Engineer: What surface does this nanobody cover?

Analyst: It covers a proline- and glycine-rich loop of a GNAT family N-acetyltransferase, the methionines of the following helix, and nearby strands leading to the C-terminus. Every structure here is computed, and every verdict on binding comes from a predicted interface rather than a measurement.

Engineer: The target sequence is: MNEHWQTSDWDLMDGETLLGRLTGYDVDQPRFLLRFAPTPAWEPIRPLFDAFAALRGPDPEGTAMMRVLRPIRDLGLTLVPAGGGTPLTEYILTIDGDEARLRY

The starting nanobody is: QVQLVESGGGMVQPGGSLRLSCAASAFSFSLDDMSWVRRAPGKGPEWVSTISPFGGTTDYADSVKGRFTISRDNAKNTLYLQMNSLKPEDTALYYCAKINFFFFNEVNYWGQGTQVTVSS

Structure prediction before any mutation:
């Protein structure tokens, strides 16, 4: 396809449980920008992502970032493409309210 | 402290191939974009290629597209550049660079470089 802009949509999953939907709307190189629409299942998980969204640099060794990311990664959340395809299990995702940024 | 050590350079004839490696330590390698940058004699630094933290996106300078391939192995904390169809104008000191785009005040880090010389 010769689309100048293509966006991606994802379901954020905890196993078979939908935590929320991510709808791509732009690219802010190098990051994908998405809207996040949560389900009620999101609320217990939200504080972990809030801690990541609040992080400030510099963090050259990645120590502070890994401290906030480790509990998120331990959850094993996957990004399932809305149009089908292989789920992502390795990525960096920030969610702050209804705004999300994705790097993979 | 962040360390980046490039290797794999050498002398090669036009049309030849080399594979560069960059060993990373003392930071969480999988959090960062990684890049190759080169500096030819008498010229400033030239960006060559960038790879995202898990390889989902790669990008290349027009001058190397189709000839160079960037890759990474996060389990080994190693960045690679496969260089094929080498030309004399590829002669340069090649650096790997740690790029962080999450924080505005984060500085980039560079290794000491590995020399690539392409000549008859």
């Amino acid at each position: 396809m010769n689309e100048h802009w293509q966006t991606s949509d994802w379901d954020l999953m905890d196993g078979e449980t939908l935590l929320g939907r991510l709808t791509g709307y732009d690219v802010d190189q190098p990051r994908f920008l998405l809207r996040f629409a949560p389900t009620p299942a999101w609320e217990p998980i939200r504080p972990l992502f809030d801690a990541f969204a609040a992080l400030r640099g510099p963090d050259p060794e990645g120590t502070a970032m890994m401290r906030v990311l480790r509990p998120i990664r331990d959850l094993g959340l996957t990004l399932v493409p809305a149009g089908g395809g292989t789920p992502l299990t390795e990525y960096i995702l920030t969610i702050d309210g209804d705004e999300a940024r994705l790097r993979y | 402290q962040v360390q980046l050590v490039e290797s794999g350079g050498g002398m090669v004839q036009p049309g030849g191939s080399l594979r560069l490696s960059c060993a990373a330590s003392a930071f969480s390698f999988s959090l960062d974009d990684m890049s190759w940058v080169r500096r030819a004699p008498g010229k400033g630094p030239e960006w060559v290629s960038t790879i995202s933290p898990f390889g989902g996106t790669t990008d290349y300078a027009d001058s190397v597209k189709g000839r160079f391939t960037i890759s990474r192995d996060n389990a080994k904390n190693t960045l690679y550049l496969q260089m094929n169809s080498l030309k004399p104008e590829d002669t340069a000191l090649y650096y790997c660079a740690k790029i962080n785009f999450f924080f505005f005040n984060e500085v980039n880090y560079w290794g000491q470089g590995t020399q690539v010389t392409v000549s008859s």

Numbering runs sequentially along each chain, without an antibody scheme. What does the mutant S28→K/F103→M do?

Analyst: Binder S28 makes a backbone hydrogen bond with target E61 and touches M66, while binder F103 lies against target L55, R56, G57 and D59. Predicted affinity decreases sharply. The mutant has no reliable placement, so its contacts are unknown, and either swap could be responsible.

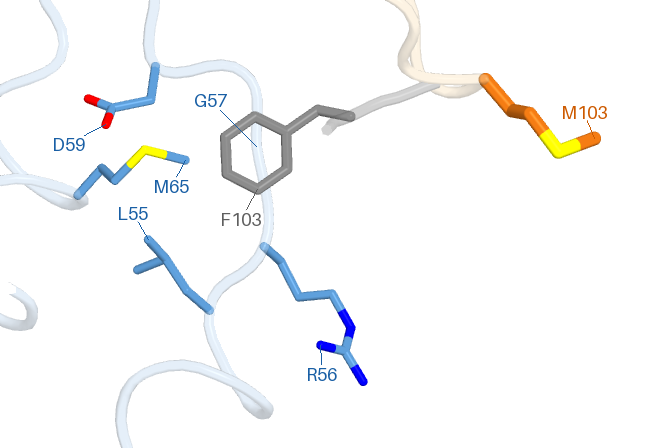
F103→M is overlaid on the starting pose beside target L55, R56, G57, D59 and M65, with the old side chain gray, the new one orange and the target's residues blue. In every panel, a dashed line is a polar contact in that particular model; the description keeps to bonds found in a majority of the models.

Engineer: What about A26→K in CDR1?

Analyst: The alanine only grazes target E61. The swap is predicted to be beneficial, and this mutant becomes the parent sequence for further swaps. Lysine also just brushes E61, while binder T57 gains contact with target F32. A positive charge may suit the acidic target loop, but the contacts offer no clear explanation.

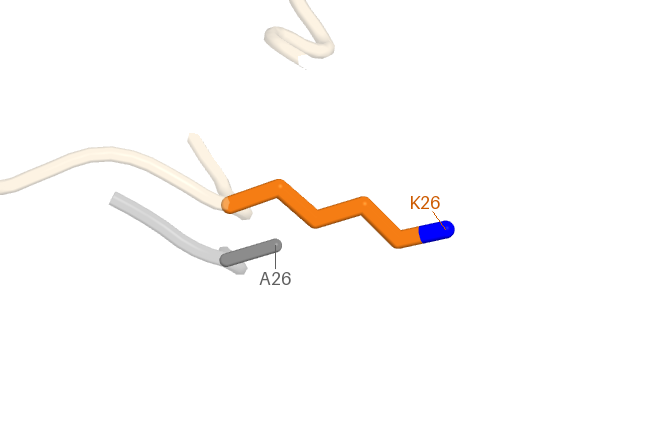
A26→K is shown with no target residue near enough to draw.

Engineer: And L31→E/K98→M?

Analyst: Binder L31 rests on target G62, M65 and M66, and binder K98 hydrogen-bonds to the backbone of target P60. The pair brings a large predicted loss, with no dependable pose. A carboxylate among methionines could be costly, as could losing lysine's hydrogen-bond donor, but the two effects cannot be separated.

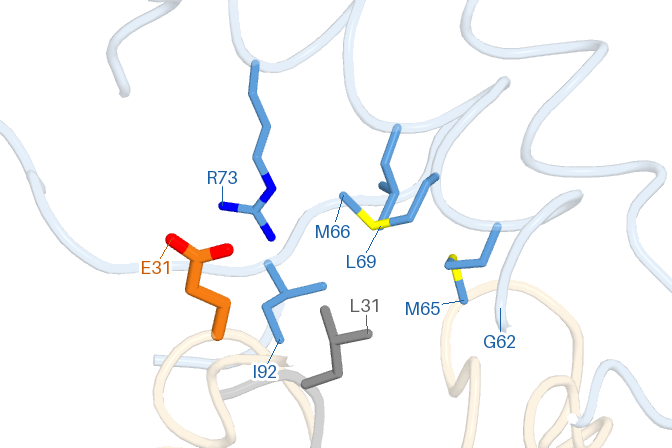
L31→E is shown with target G62, M65, M66, L69, R73 and I92.

Engineer: How does F27→I fare?

Analyst: This CDR1 phenylalanine leans on target E61. The modelled interaction gets much weaker, and the binder's position becomes uncertain. Isoleucine is also hydrophobic, so the ring's size or flat shape probably matters, either for that contact or for supporting CDR1.

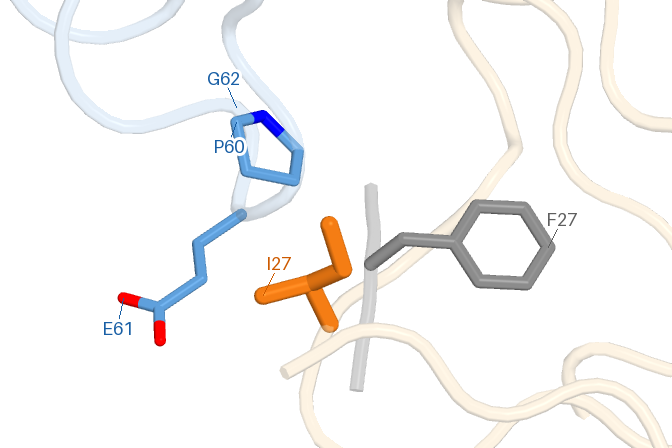
F27→I appears beside target P60, E61 and G62.

Engineer: What happens with K98→P?

Analyst: This is the CDR3 lysine that bonds to the backbone of target P60. Proline is predicted to be strongly deleterious, and no convincing complex emerges. Like the earlier methionine, it cannot donate that hydrogen bond, and it may also distort the base of CDR3.

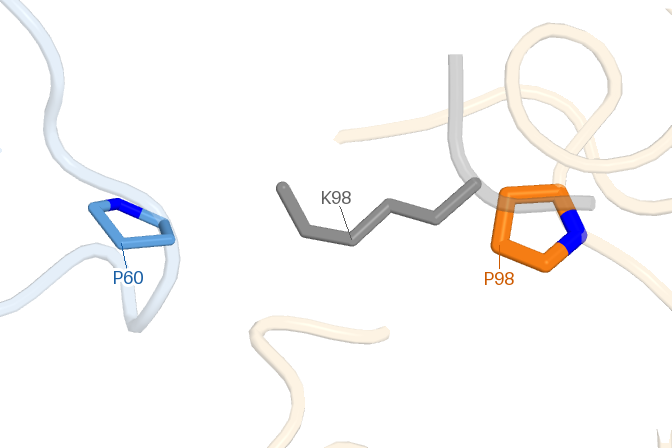
K98→P is shown with target P60.

Engineer: And T57→D in CDR2?

Analyst: The threonine touches target W5 and F32. The swap is predicted to be neutral, so the parent sequence keeps threonine. Aspartate forms a salt bridge with target R103 instead, while binder D33 loses target P30 and binder F103 loses target M65. The new charge pair may simply offset the lost packing.

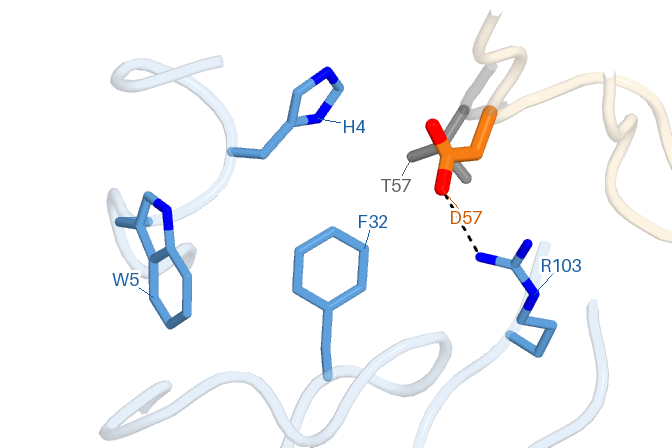
T57→D appears with target H4, W5, F32 and R103.

Engineer: What does F102→M do?

Analyst: This CDR3 ring sits against target F52, M65 and I92, a hydrophobic patch. Predicted affinity decreases. Methionine still reaches target F52 and M65 but trades I92 for T94. Nearby, binder F101 moves from target P30 to I92 and T94, and binder F103 loses target M65. A flexible chain probably fills the patch less well than a rigid ring.

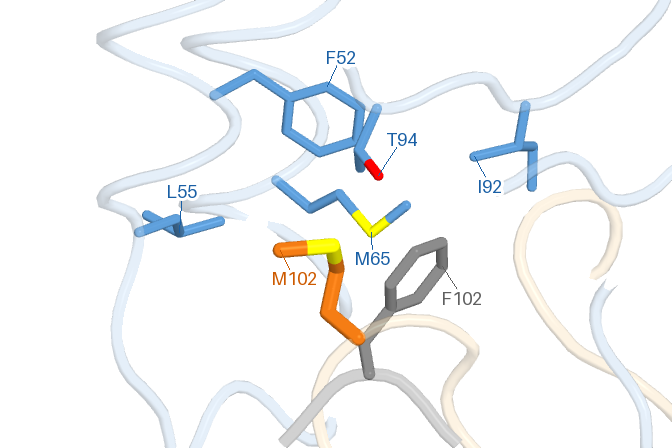
F102→M is shown among target F52, L55, M65, I92 and T94.

Engineer: And its neighbour, F103→Y?

Analyst: In the parent sequence, this phenylalanine contacts target L55, R56, G57, D59 and M65. Tyrosine is expected to hurt badly, and the mutant cannot be placed with confidence. Only a hydroxyl is added, which suggests a site too snug for it or lacking a suitable polar partner.

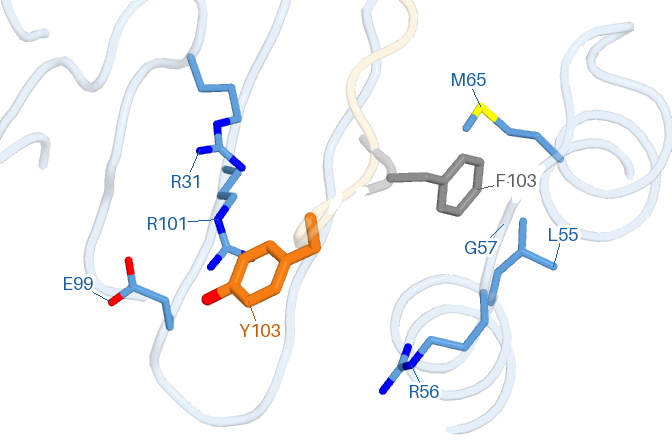
F103→Y is overlaid on the parent pose, with target residues including L55, R56, G57 and M65.

Engineer: What about K26→S/F102→M?

Analyst: Binder K26 skims target E61, and binder F102 covers target F52, M65 and I92. The predicted loss is large, with no trustworthy pose to inspect. F102→M alone costs less, so removing the lysine seems to add to the damage, perhaps through the loss of its charge.

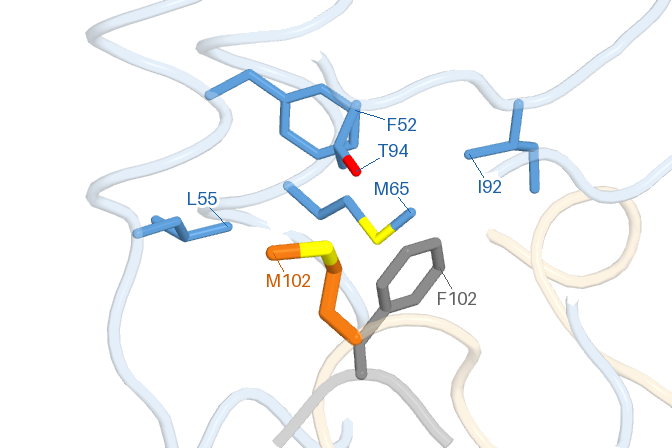
The F102→M swap of this pair appears with target F52, L55, M65, I92 and T94.

Engineer: How does T57→F compare with the parent sequence?

Analyst: The threonine lies against target W5 and F32. With phenylalanine, the modelled interaction gets weaker. The ring keeps target W5 and reaches Q29 and P30, but leaves F32. Since aspartate is tolerated, this position may prefer a small or polar side chain.

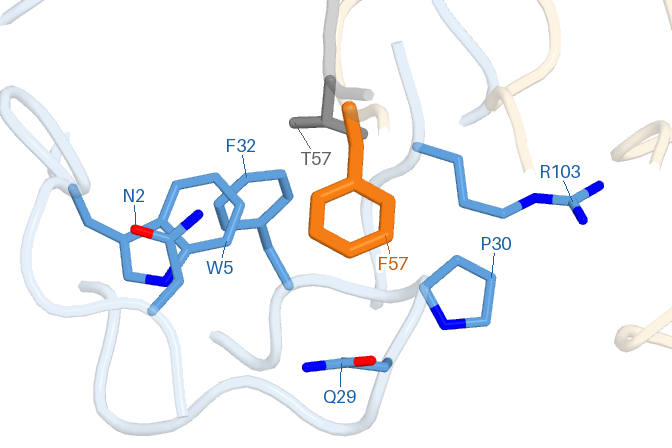
T57→F is shown with target residues including W5, Q29, P30 and F32.

Engineer: And D32→F/N108→A?

Analyst: Neither binder D32 in CDR1 nor N108 in CDR3 has a consistent target contact. Predicted affinity increases, and both swaps enter the parent sequence. The new phenylalanine settles against target E61 and G62, while the alanine stays unengaged. Binder F102 also picks up target R101, although binder D33 loses target P30 and binder T57 loses target W5. Replacing a negative charge with a ring beside an acidic loop is a plausible reason, but neither swap is seen alone.

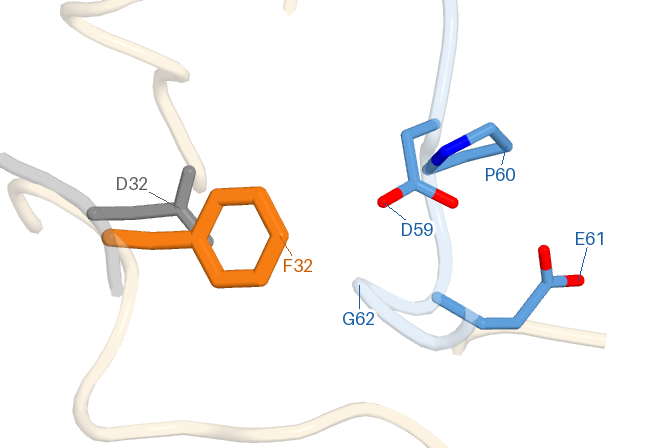
D32→F appears beside target D59, P60, E61 and G62.

Engineer: What does S52→Y do in CDR2?

Analyst: The serine touches target R103 and hydrogen-bonds to the backbone of target Y104. The swap is predicted to be deleterious. Tyrosine instead meets target W5 and P30 and bonds to Q29, while binder P53 loses target I92 and R103. The larger residue seems to shift CDR2 away from the target's C-terminal end.

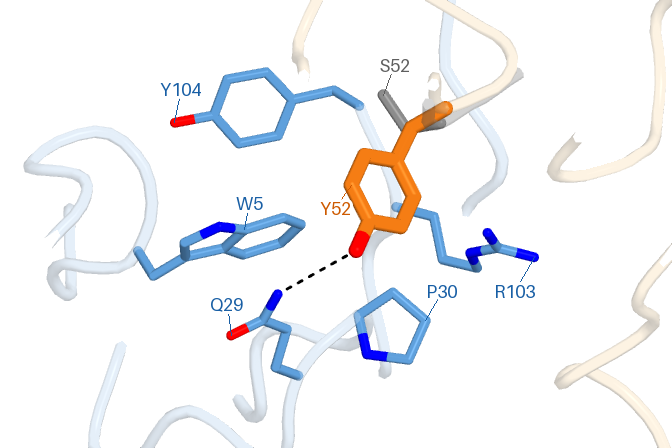
S52→Y is shown with target W5, Q29, P30, R103 and Y104.

Engineer: And E106→M in CDR3?

Analyst: The glutamate lies along target P58 and D59 and hydrogen-bonds to the D59 backbone. Predicted affinity decreases greatly. Methionine makes no lasting target contact, and binder F102 loses target R101. The carboxylate probably anchors CDR3 to the loop's backbone in a way methionine cannot.

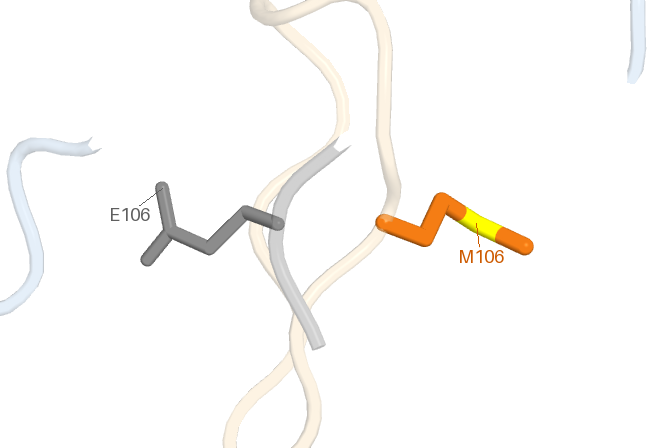
E106→M is shown with the parent overlaid on the mutant's pose and no target residue near enough to draw.

Engineer: What about F54→H/N105→W?

Analyst: Binder F54 in CDR2 contacts target E90, Y91, I92 and Y104, and binder N105 in CDR3 bonds to the backbone of target G57. The modelled interaction gets far weaker, leaving no credible arrangement. Histidine offers less hydrophobic surface and tryptophan may crowd the loop, but the share of each is unknown.

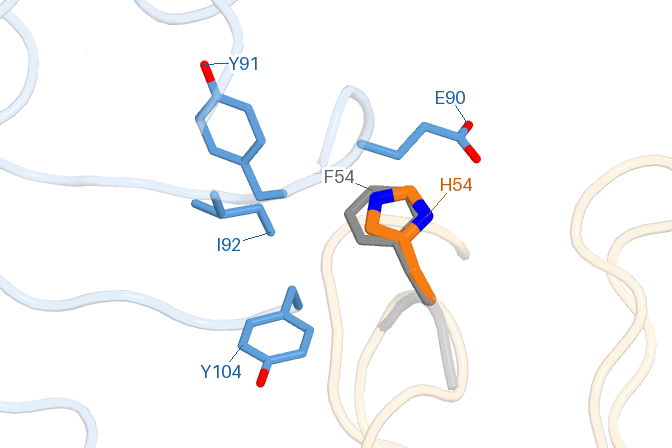
F54→H is overlaid on the parent pose beside target E90, Y91, I92 and Y104.

Engineer: How does L31→N/S52→I fare?

Analyst: Binder L31 touches target G62 and M66, while binder S52 engages target R103 and the Y104 backbone. Together the swaps are expected to hurt severely, and the pose is unresolved. One puts a polar group at a hydrophobic contact and the other removes a hydrogen-bonding hydroxyl, so either or both could account for it.

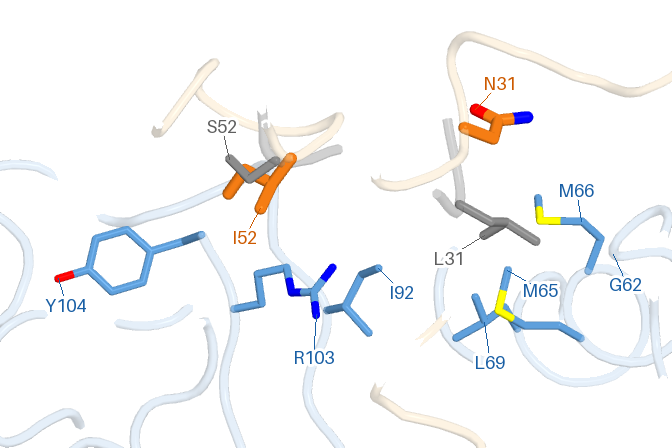
L31→N/S52→I is shown with target residues including G62, M65, M66, R103 and Y104.

Engineer: And F104→P in CDR3?

Analyst: This phenylalanine has only a glancing contact with target R101. The result is a predicted gain, and the proline joins the parent sequence. It has no persistent target contact, and binder N105 loses its bond to target G57, so the contacts do not explain the gain. Proline might stiffen CDR3 in a useful shape.

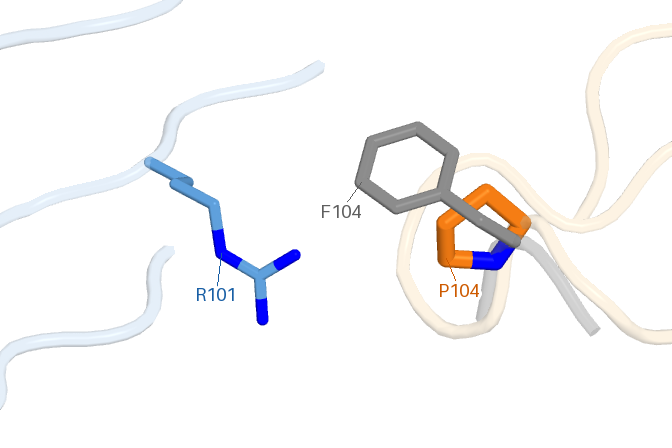
F104→P appears beside target R101.

Engineer: What does G55→L do in CDR2?

Analyst: The glycine scarcely reaches target Y104. Leucine brings a large predicted loss. It rests against Y104 and forms a backbone hydrogen bond with it, but binder L31 loses target G62 and M65, and binder F32 loses target E61. The CDR2 turn may need glycine's flexibility, with the local gains coming at the expense of CDR1's fit.

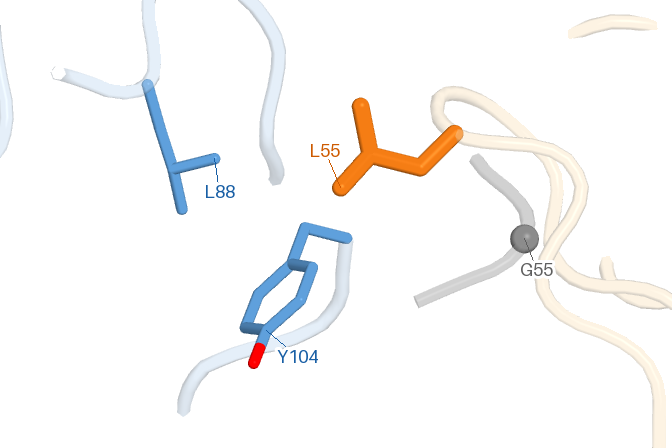
G55→L is shown with target L88 and Y104.

Engineer: Which design is best overall?

Analyst: The one carrying A26→K/D32→F/F104→P/N108→A, which has a confidently modelled interface and far higher predicted affinity than the start. Its sequence is: QVQLVESGGGMVQPGGSLRLSCAASKFSFSLFDMSWVRRAPGKGPEWVSTISPFGGTTDYADSVKGRFTISRDNAKNTLYLQMNSLKPEDTALYYCAKINFFFPNEVAYWGQGTQVTVSS

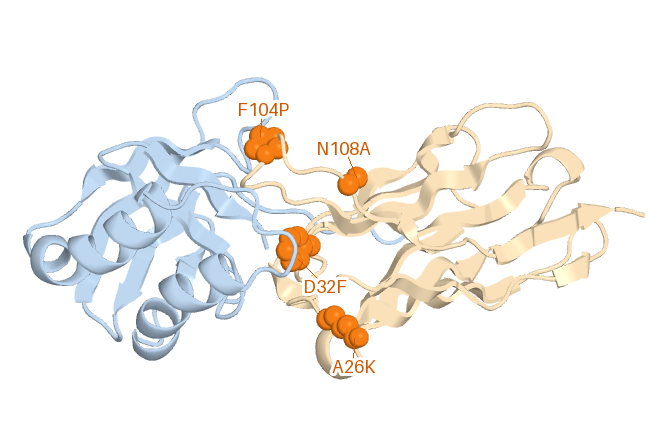
The whole final complex has the target in pale blue and the binder in pale orange, with side chains that differ from the start as orange spheres.

Engineer: So what does this target want from a binder?

Analyst: The predictions favor hydrophobic packing held in place by hydrogen bonds to the target's backbone. Phenylalanine is preferred at binder positions 27 and 103, against the target loop, and at 102, over target M65 and I92. Binder L31, F32 and F54 extend that packing, though the evidence for them comes from paired swaps.

On the polar side, they favor binder K98 and E106 for bonding to the backbones of target P60 and D59, and a small serine at binder 52 for the backbone of target Y104. Binder D33 forms a salt bridge with target R103, but no mutant tests it. Lysine at binder 26 and proline at 104 are expected to help despite little direct contact.

The predictions argue against bulk at binder positions 52, 55 and 57, against removing the backbone-binding side chains, and against even conservative replacements for the phenylalanines at 27, 102 and 103. A new contact is no guarantee of a predicted gain, especially when it displaces existing ones.